A helical minibinder against a Sulfuricurvum ferredoxin

The surface that the binder covered on this Sulfuricurvum ferredoxin was made mostly of loops, bordered by short stretches of helix. It mixed acidic and basic side chains with a histidine, a tryptophan and accessible backbone. The binder, 94 residues long, met it with its first two helices and the loop between them.

Target sequence, possibly one domain of the protein: MYQVIFSEEFPGHGRERGFRASPADVLLAIAKNHNVQIPFDCEDGECGSCVVEVEELGEKSAFHMTDKELDKLMALGVITQAEADELTEKDVMCKYRLACQCKIWNDIKVKPYKK

Starting binder: SLKMRKLKKLKPLVRKFSNEFADDKDKDVQIIVYTFLETVAKFKEMKTSEEDFKLLLEFEEKVNEILKKSKMPKETAEKIKEYLKKFVEIMLEQ

Every structure and outcome here reflects a computed picture of the interface, and none was measured in a laboratory. Each mutant was made from the running best, initially the starting binder, and compared with it.

The first mutation, R15Q, replaced a helix 1 arginine that hydrogen-bonded to the target's H64 and lay against both H64 and T88. When it was applied, predicted binding went down. Glutamine still touched H64, as the binder's V14 now did, but the hydrogen bond and the T88 contact were gone. The shorter, neutral side chain probably lacked the reach to replace them.

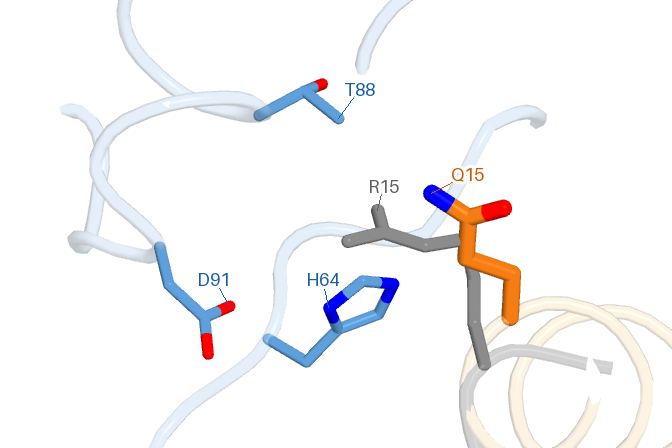
R15Q near target H64, T88 and D91, with the old side chain in gray, the new one in orange and target residues in blue. The close-ups each come from a single predicted structure, whose polar contacts are dashed; only those that persist from model to model count as bonds in the text.

N19D changed a helix 1 asparagine that rested on the target's D67 and hydrogen-bonded to its side chain and backbone. It rendered the binder less potent in the prediction. Aspartate kept the backbone bond and reached target H64 and T66, but it placed a negative charge beside D67. Repulsion between the carboxylates likely outweighed the added contacts.

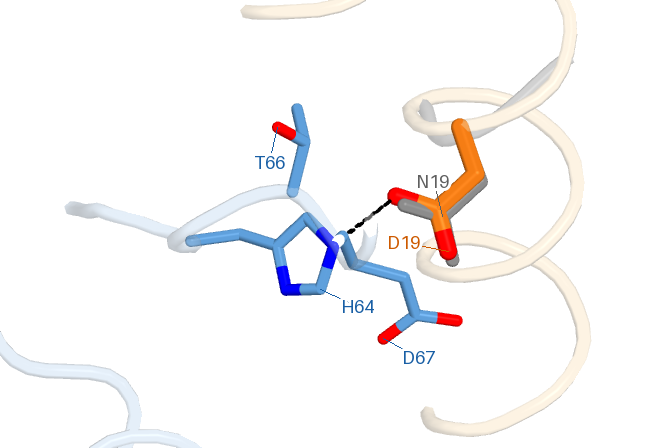
N19D with target H64, T66 and D67.

A22V enlarged a loop alanine that sat against the target's T66 and bonded through its backbone to K103. The computed result left the binder holding the target far less tightly. Valine still met T66, but the backbone bond disappeared and the binder's D23 no longer lay against target K68. A branched side chain may have been too bulky for the loop to settle.

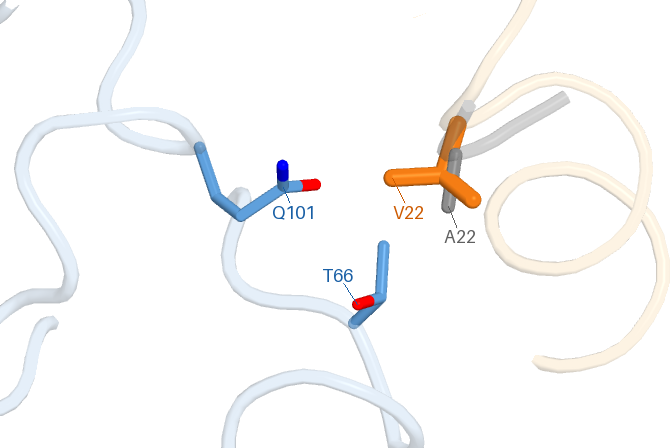
A22V with target T66 and Q101.

Q30L altered a helix 2 glutamine that leaned on the target's K103. Relative to the running best, it did not appreciably alter the predicted association. Leucine touched both K103 and A24, while the binder's Y34 shifted from target A62 toward H64 and K103, losing a hydrogen bond. Gains and losses may have balanced, and glutamine was retained.

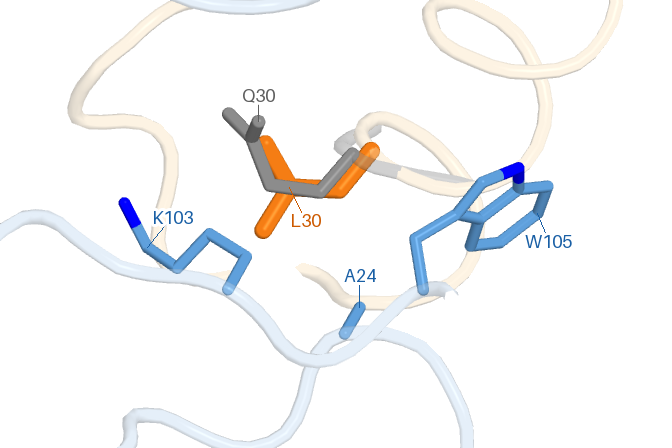
Q30L with target A24, K103 and W105.

N64S concerned a binder asparagine in helix 3 with no lasting target contact. With it applied, predicted binding stayed about flat. Serine made no contact either, and although the binder's V14 and S18 now met target H64, the mutation was not kept.

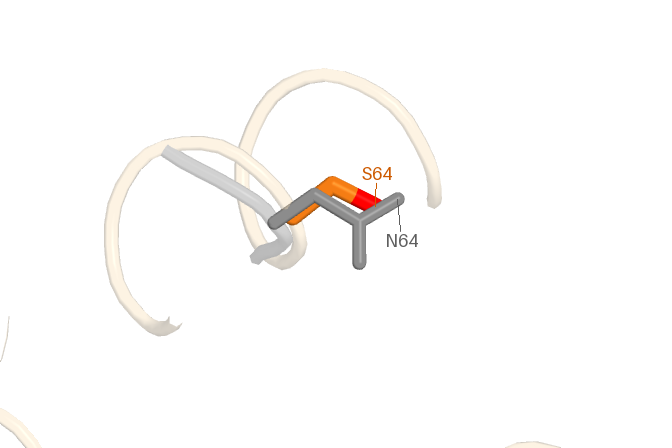
N64S, with no target residue close enough to be drawn.

N19R returned to the asparagine bonded to the target's D67. It rendered the binder much less potent in the model. Arginine formed a salt bridge with D67 but gave up the close fit and the backbone hydrogen bond. Together with N19D, this suggested that the site suited a compact, neutral amide better than either charge.

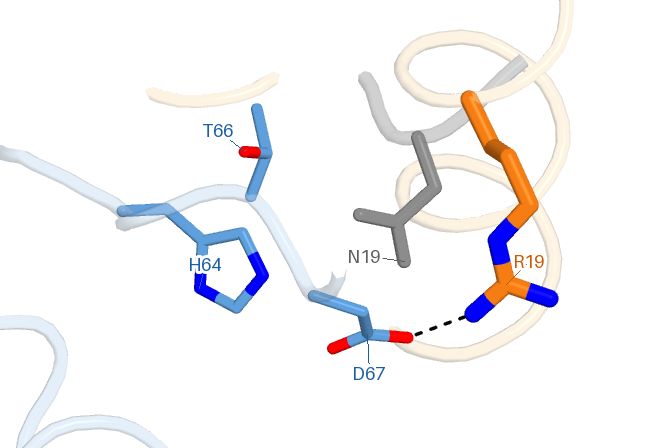
N19R with target H64, T66 and D67.

K27E reversed the charge of a helix 2 lysine that lay along the target's A24 and D25 and formed a salt bridge with D25. By prediction, it left the binder attached far less tightly. Glutamate only grazed target P23 and A24. The likely cause was the loss of the ion pair, with an acid now facing an acidic spot.

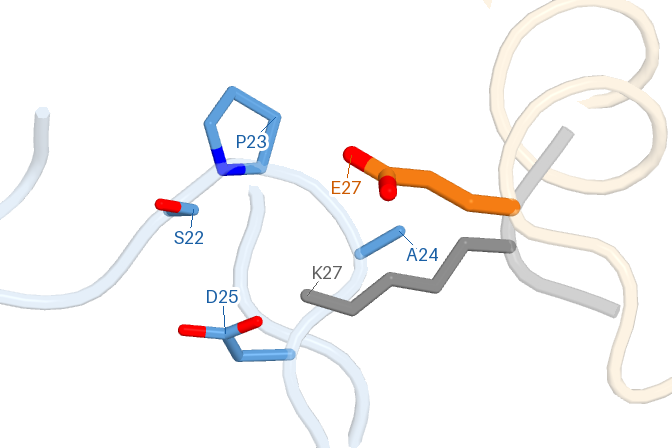
K27E with target S22, P23, A24 and D25.

E38P replaced a helix 2 glutamate that just brushed the target's A62. Relative to the running best, it greatly weakened the modelled association. Proline skimmed target S61 and A62, and the binder's L37 moved onto A62 and F63, while Y34 lost its hold on A62. Proline cannot donate a backbone hydrogen bond and may have distorted the helix, though its effect could not be separated from the loss of glutamate.

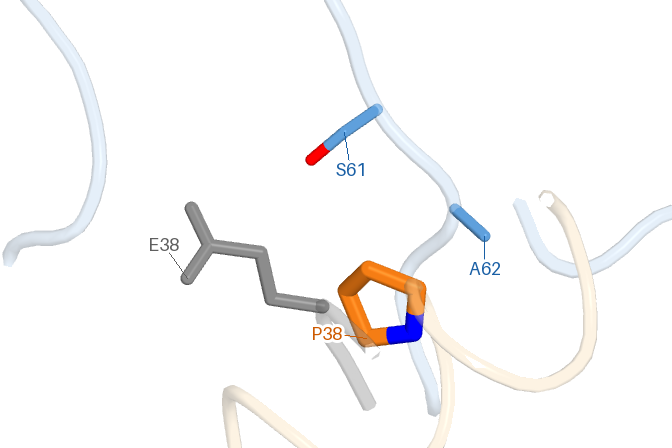
E38P with target S61 and A62.

S18M lengthened a helix 1 serine in faint contact with the target's H64 and T66. Once it was applied, predicted binding fell steeply. Methionine lay against H64, but the whole binder shifted. Its K11 lost a salt bridge to target D91, its loop slipped from T66 and K68, and its E45 approached the like-charged target E59. There was apparently little room for a long side chain.

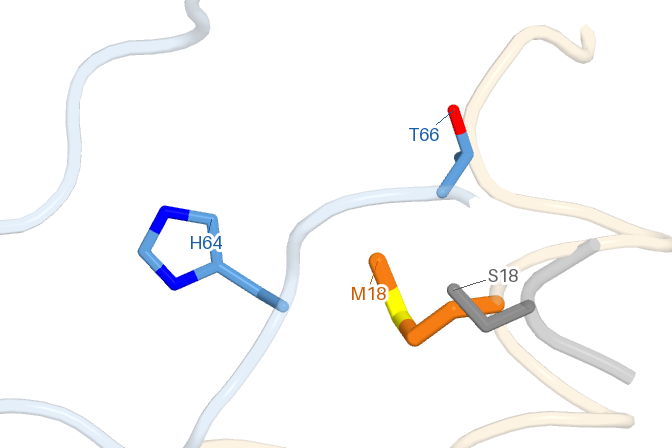
S18M with target H64 and T66.

R15L revisited the arginine that engaged the target's H64 and T88. It rendered the binder less potent, as computed. Like glutamine, leucine touched H64 without bonding to it or reaching T88. Both results pointed to a need for arginine's length or its charged, hydrogen-bonding tip.

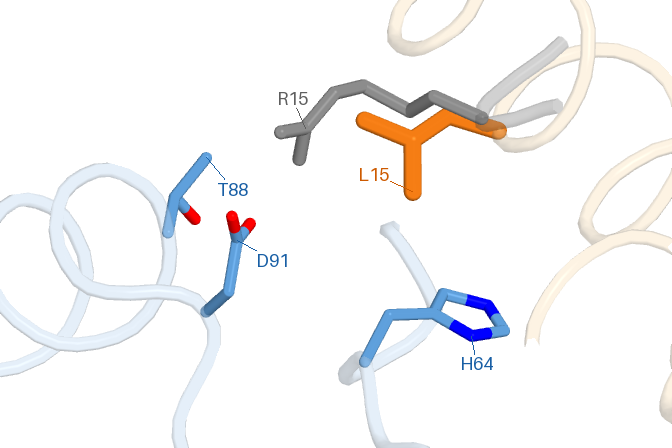
R15L with target H64, T88 and D91.

D23S removed a loop aspartate that lay against the target's K68 and formed a salt bridge with it. The prediction left the binder gripping the target more tightly, and this mutant became the running best. Serine made only glancing contact with K68, while the binder's Y34 gained contact with target H64. These changes did not clearly explain the gain, though an exposed salt bridge can be worth little and serine may have suited the loop better.

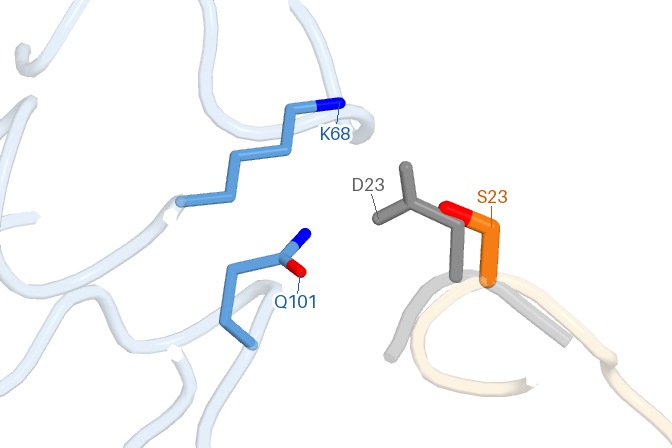
D23S with target K68 and Q101.

S49K, added to the D23S binder, changed a helix 3 serine that had no persistent target contact. Relative to the running best, it strengthened the predicted association and was carried forward with D23S. Lysine also stayed clear of the target, so the contacts gave no explanation. An indirect effect on the fold or overall charge was possible.

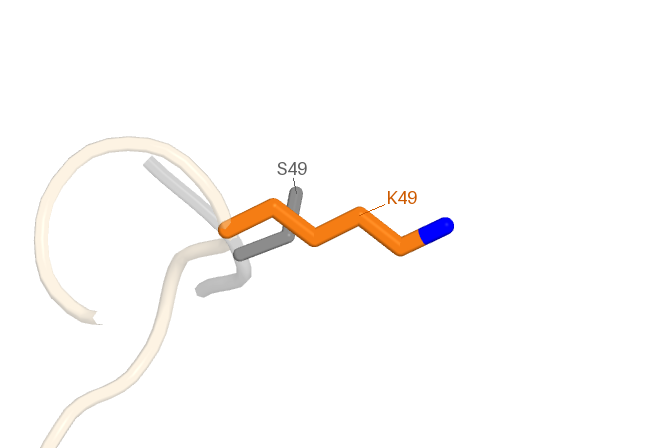
S49K, with no target residue close enough to be drawn.

E38K reversed the charge of the glutamate at the edge of the target's A62. When it was applied, computed binding dropped sharply. Lysine scarcely met A62, and the binder lost both the salt bridge from K11 to target D91 and a hydrogen bond that its S23 had by then formed with K68. Since proline had also fared badly, glutamate itself seemed to matter, for reasons its slight contact did not reveal.

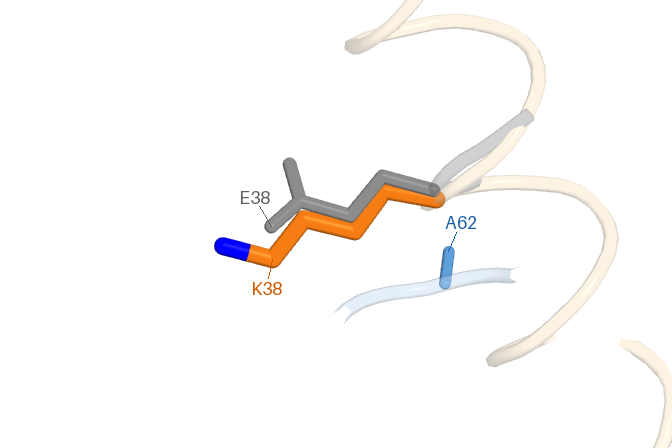
E38K with target A62.

S18A removed the hydroxyl from the serine that, in the running best, lightly touched the target's T66. It rendered the binder far less potent in the prediction. Alanine grazed target H64, which gained contact with the binder's R15 and lost it with Y34. Bulk could not account for both this result and S18M, so the polar hydroxyl probably mattered in a way the contacts did not show.

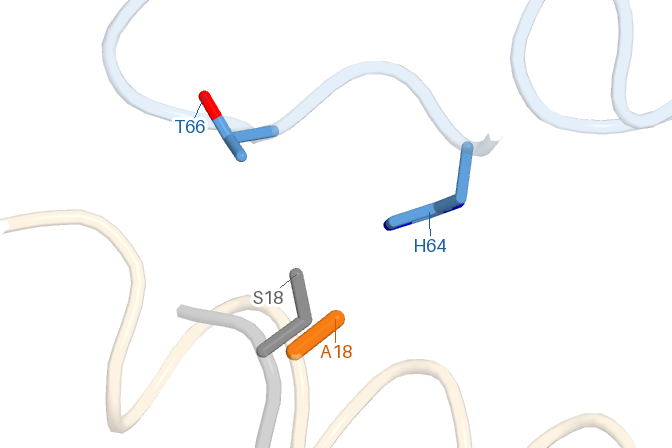
S18A with target H64 and T66.

K25A trimmed a binder loop lysine that made no regular contact with the target. In the model, it left the binder holding about as tightly. Alanine was equally uninvolved, as might be expected of a position outside the interface, and lysine was retained.

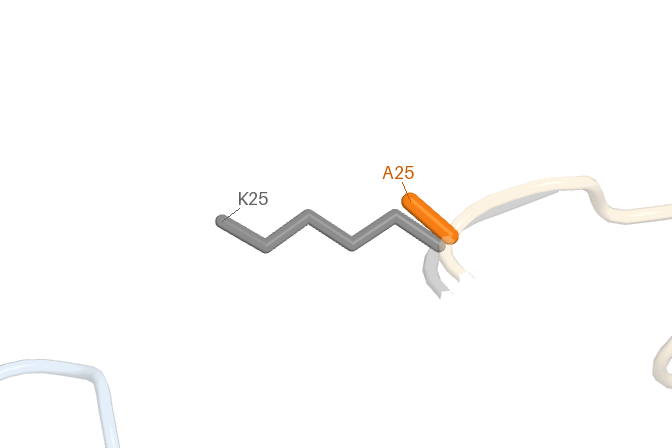
K25A, with no target residue close enough to be drawn.

L37R replaced a helix 2 leucine that rested against the target's H64. Relative to the running best, it left the predicted association essentially unchanged and was not adopted. Arginine kept that contact, extended to target F63 and hydrogen-bonded to the backbone of M65. The cost of ordering and desolvating a long, charged side chain may have cancelled these additions.

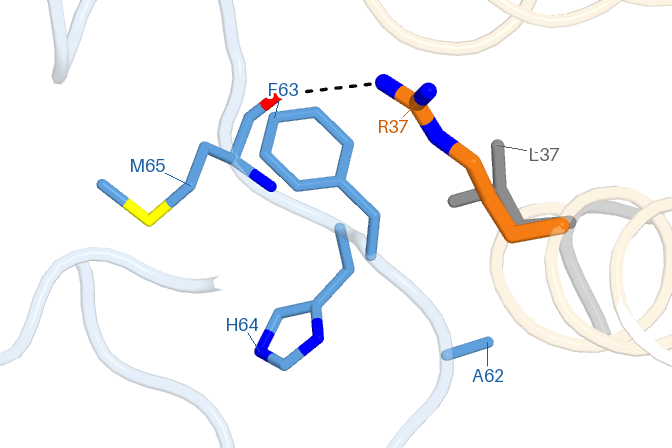
L37R with target A62, F63, H64 and M65.

The best design overall carried D23S and S49K. It was predicted to bind better than the starting binder, and its interface was modelled with confidence.

Final binder: SLKMRKLKKLKPLVRKFSNEFASDKDKDVQIIVYTFLETVAKFKEMKTKEEDFKLLLEFEEKVNEILKKSKMPKETAEKIKEYLKKFVEIMLEQ

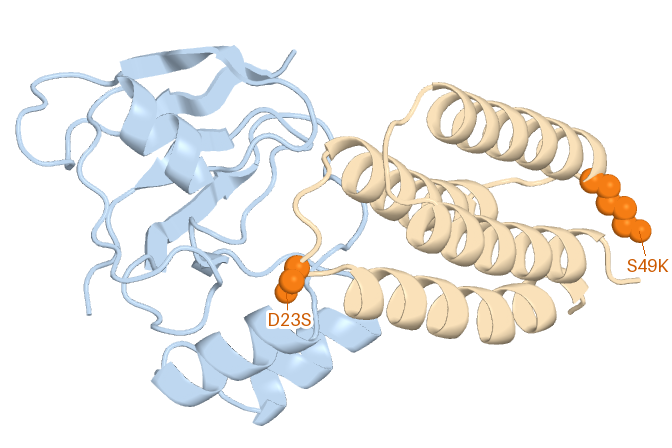
The final complex, with the target in pale blue, the binder in pale orange and the side chains changed by D23S and S49K as orange spheres.

The predictions favored a binder that met the target's acids with well-placed partners: K11 for target D91, K27 for D25, and R15, which in the final model paired with D67. That same aspartate was best served at binder position 19 by neutral asparagine, bonded to both its side chain and backbone. Small binder residues suited the surface around target T66 and K68, with serine at 18 and 23 and alanine at 22. On helix 2, Y34 bonded to the backbone of target A62 and lay against H64 and W105, while I31 also covered W105, although neither binder position was varied.

Binder positions 30 and 37 tolerated the replacements tried, and glutamate at 38 and lysine at 49 were favored despite little or no contact. The predictions argued against shortening R15, placing either charge at 19 or an acid at 27, adding bulk at 22, exchanging S18 for a nonpolar residue, and putting proline or lysine at 38.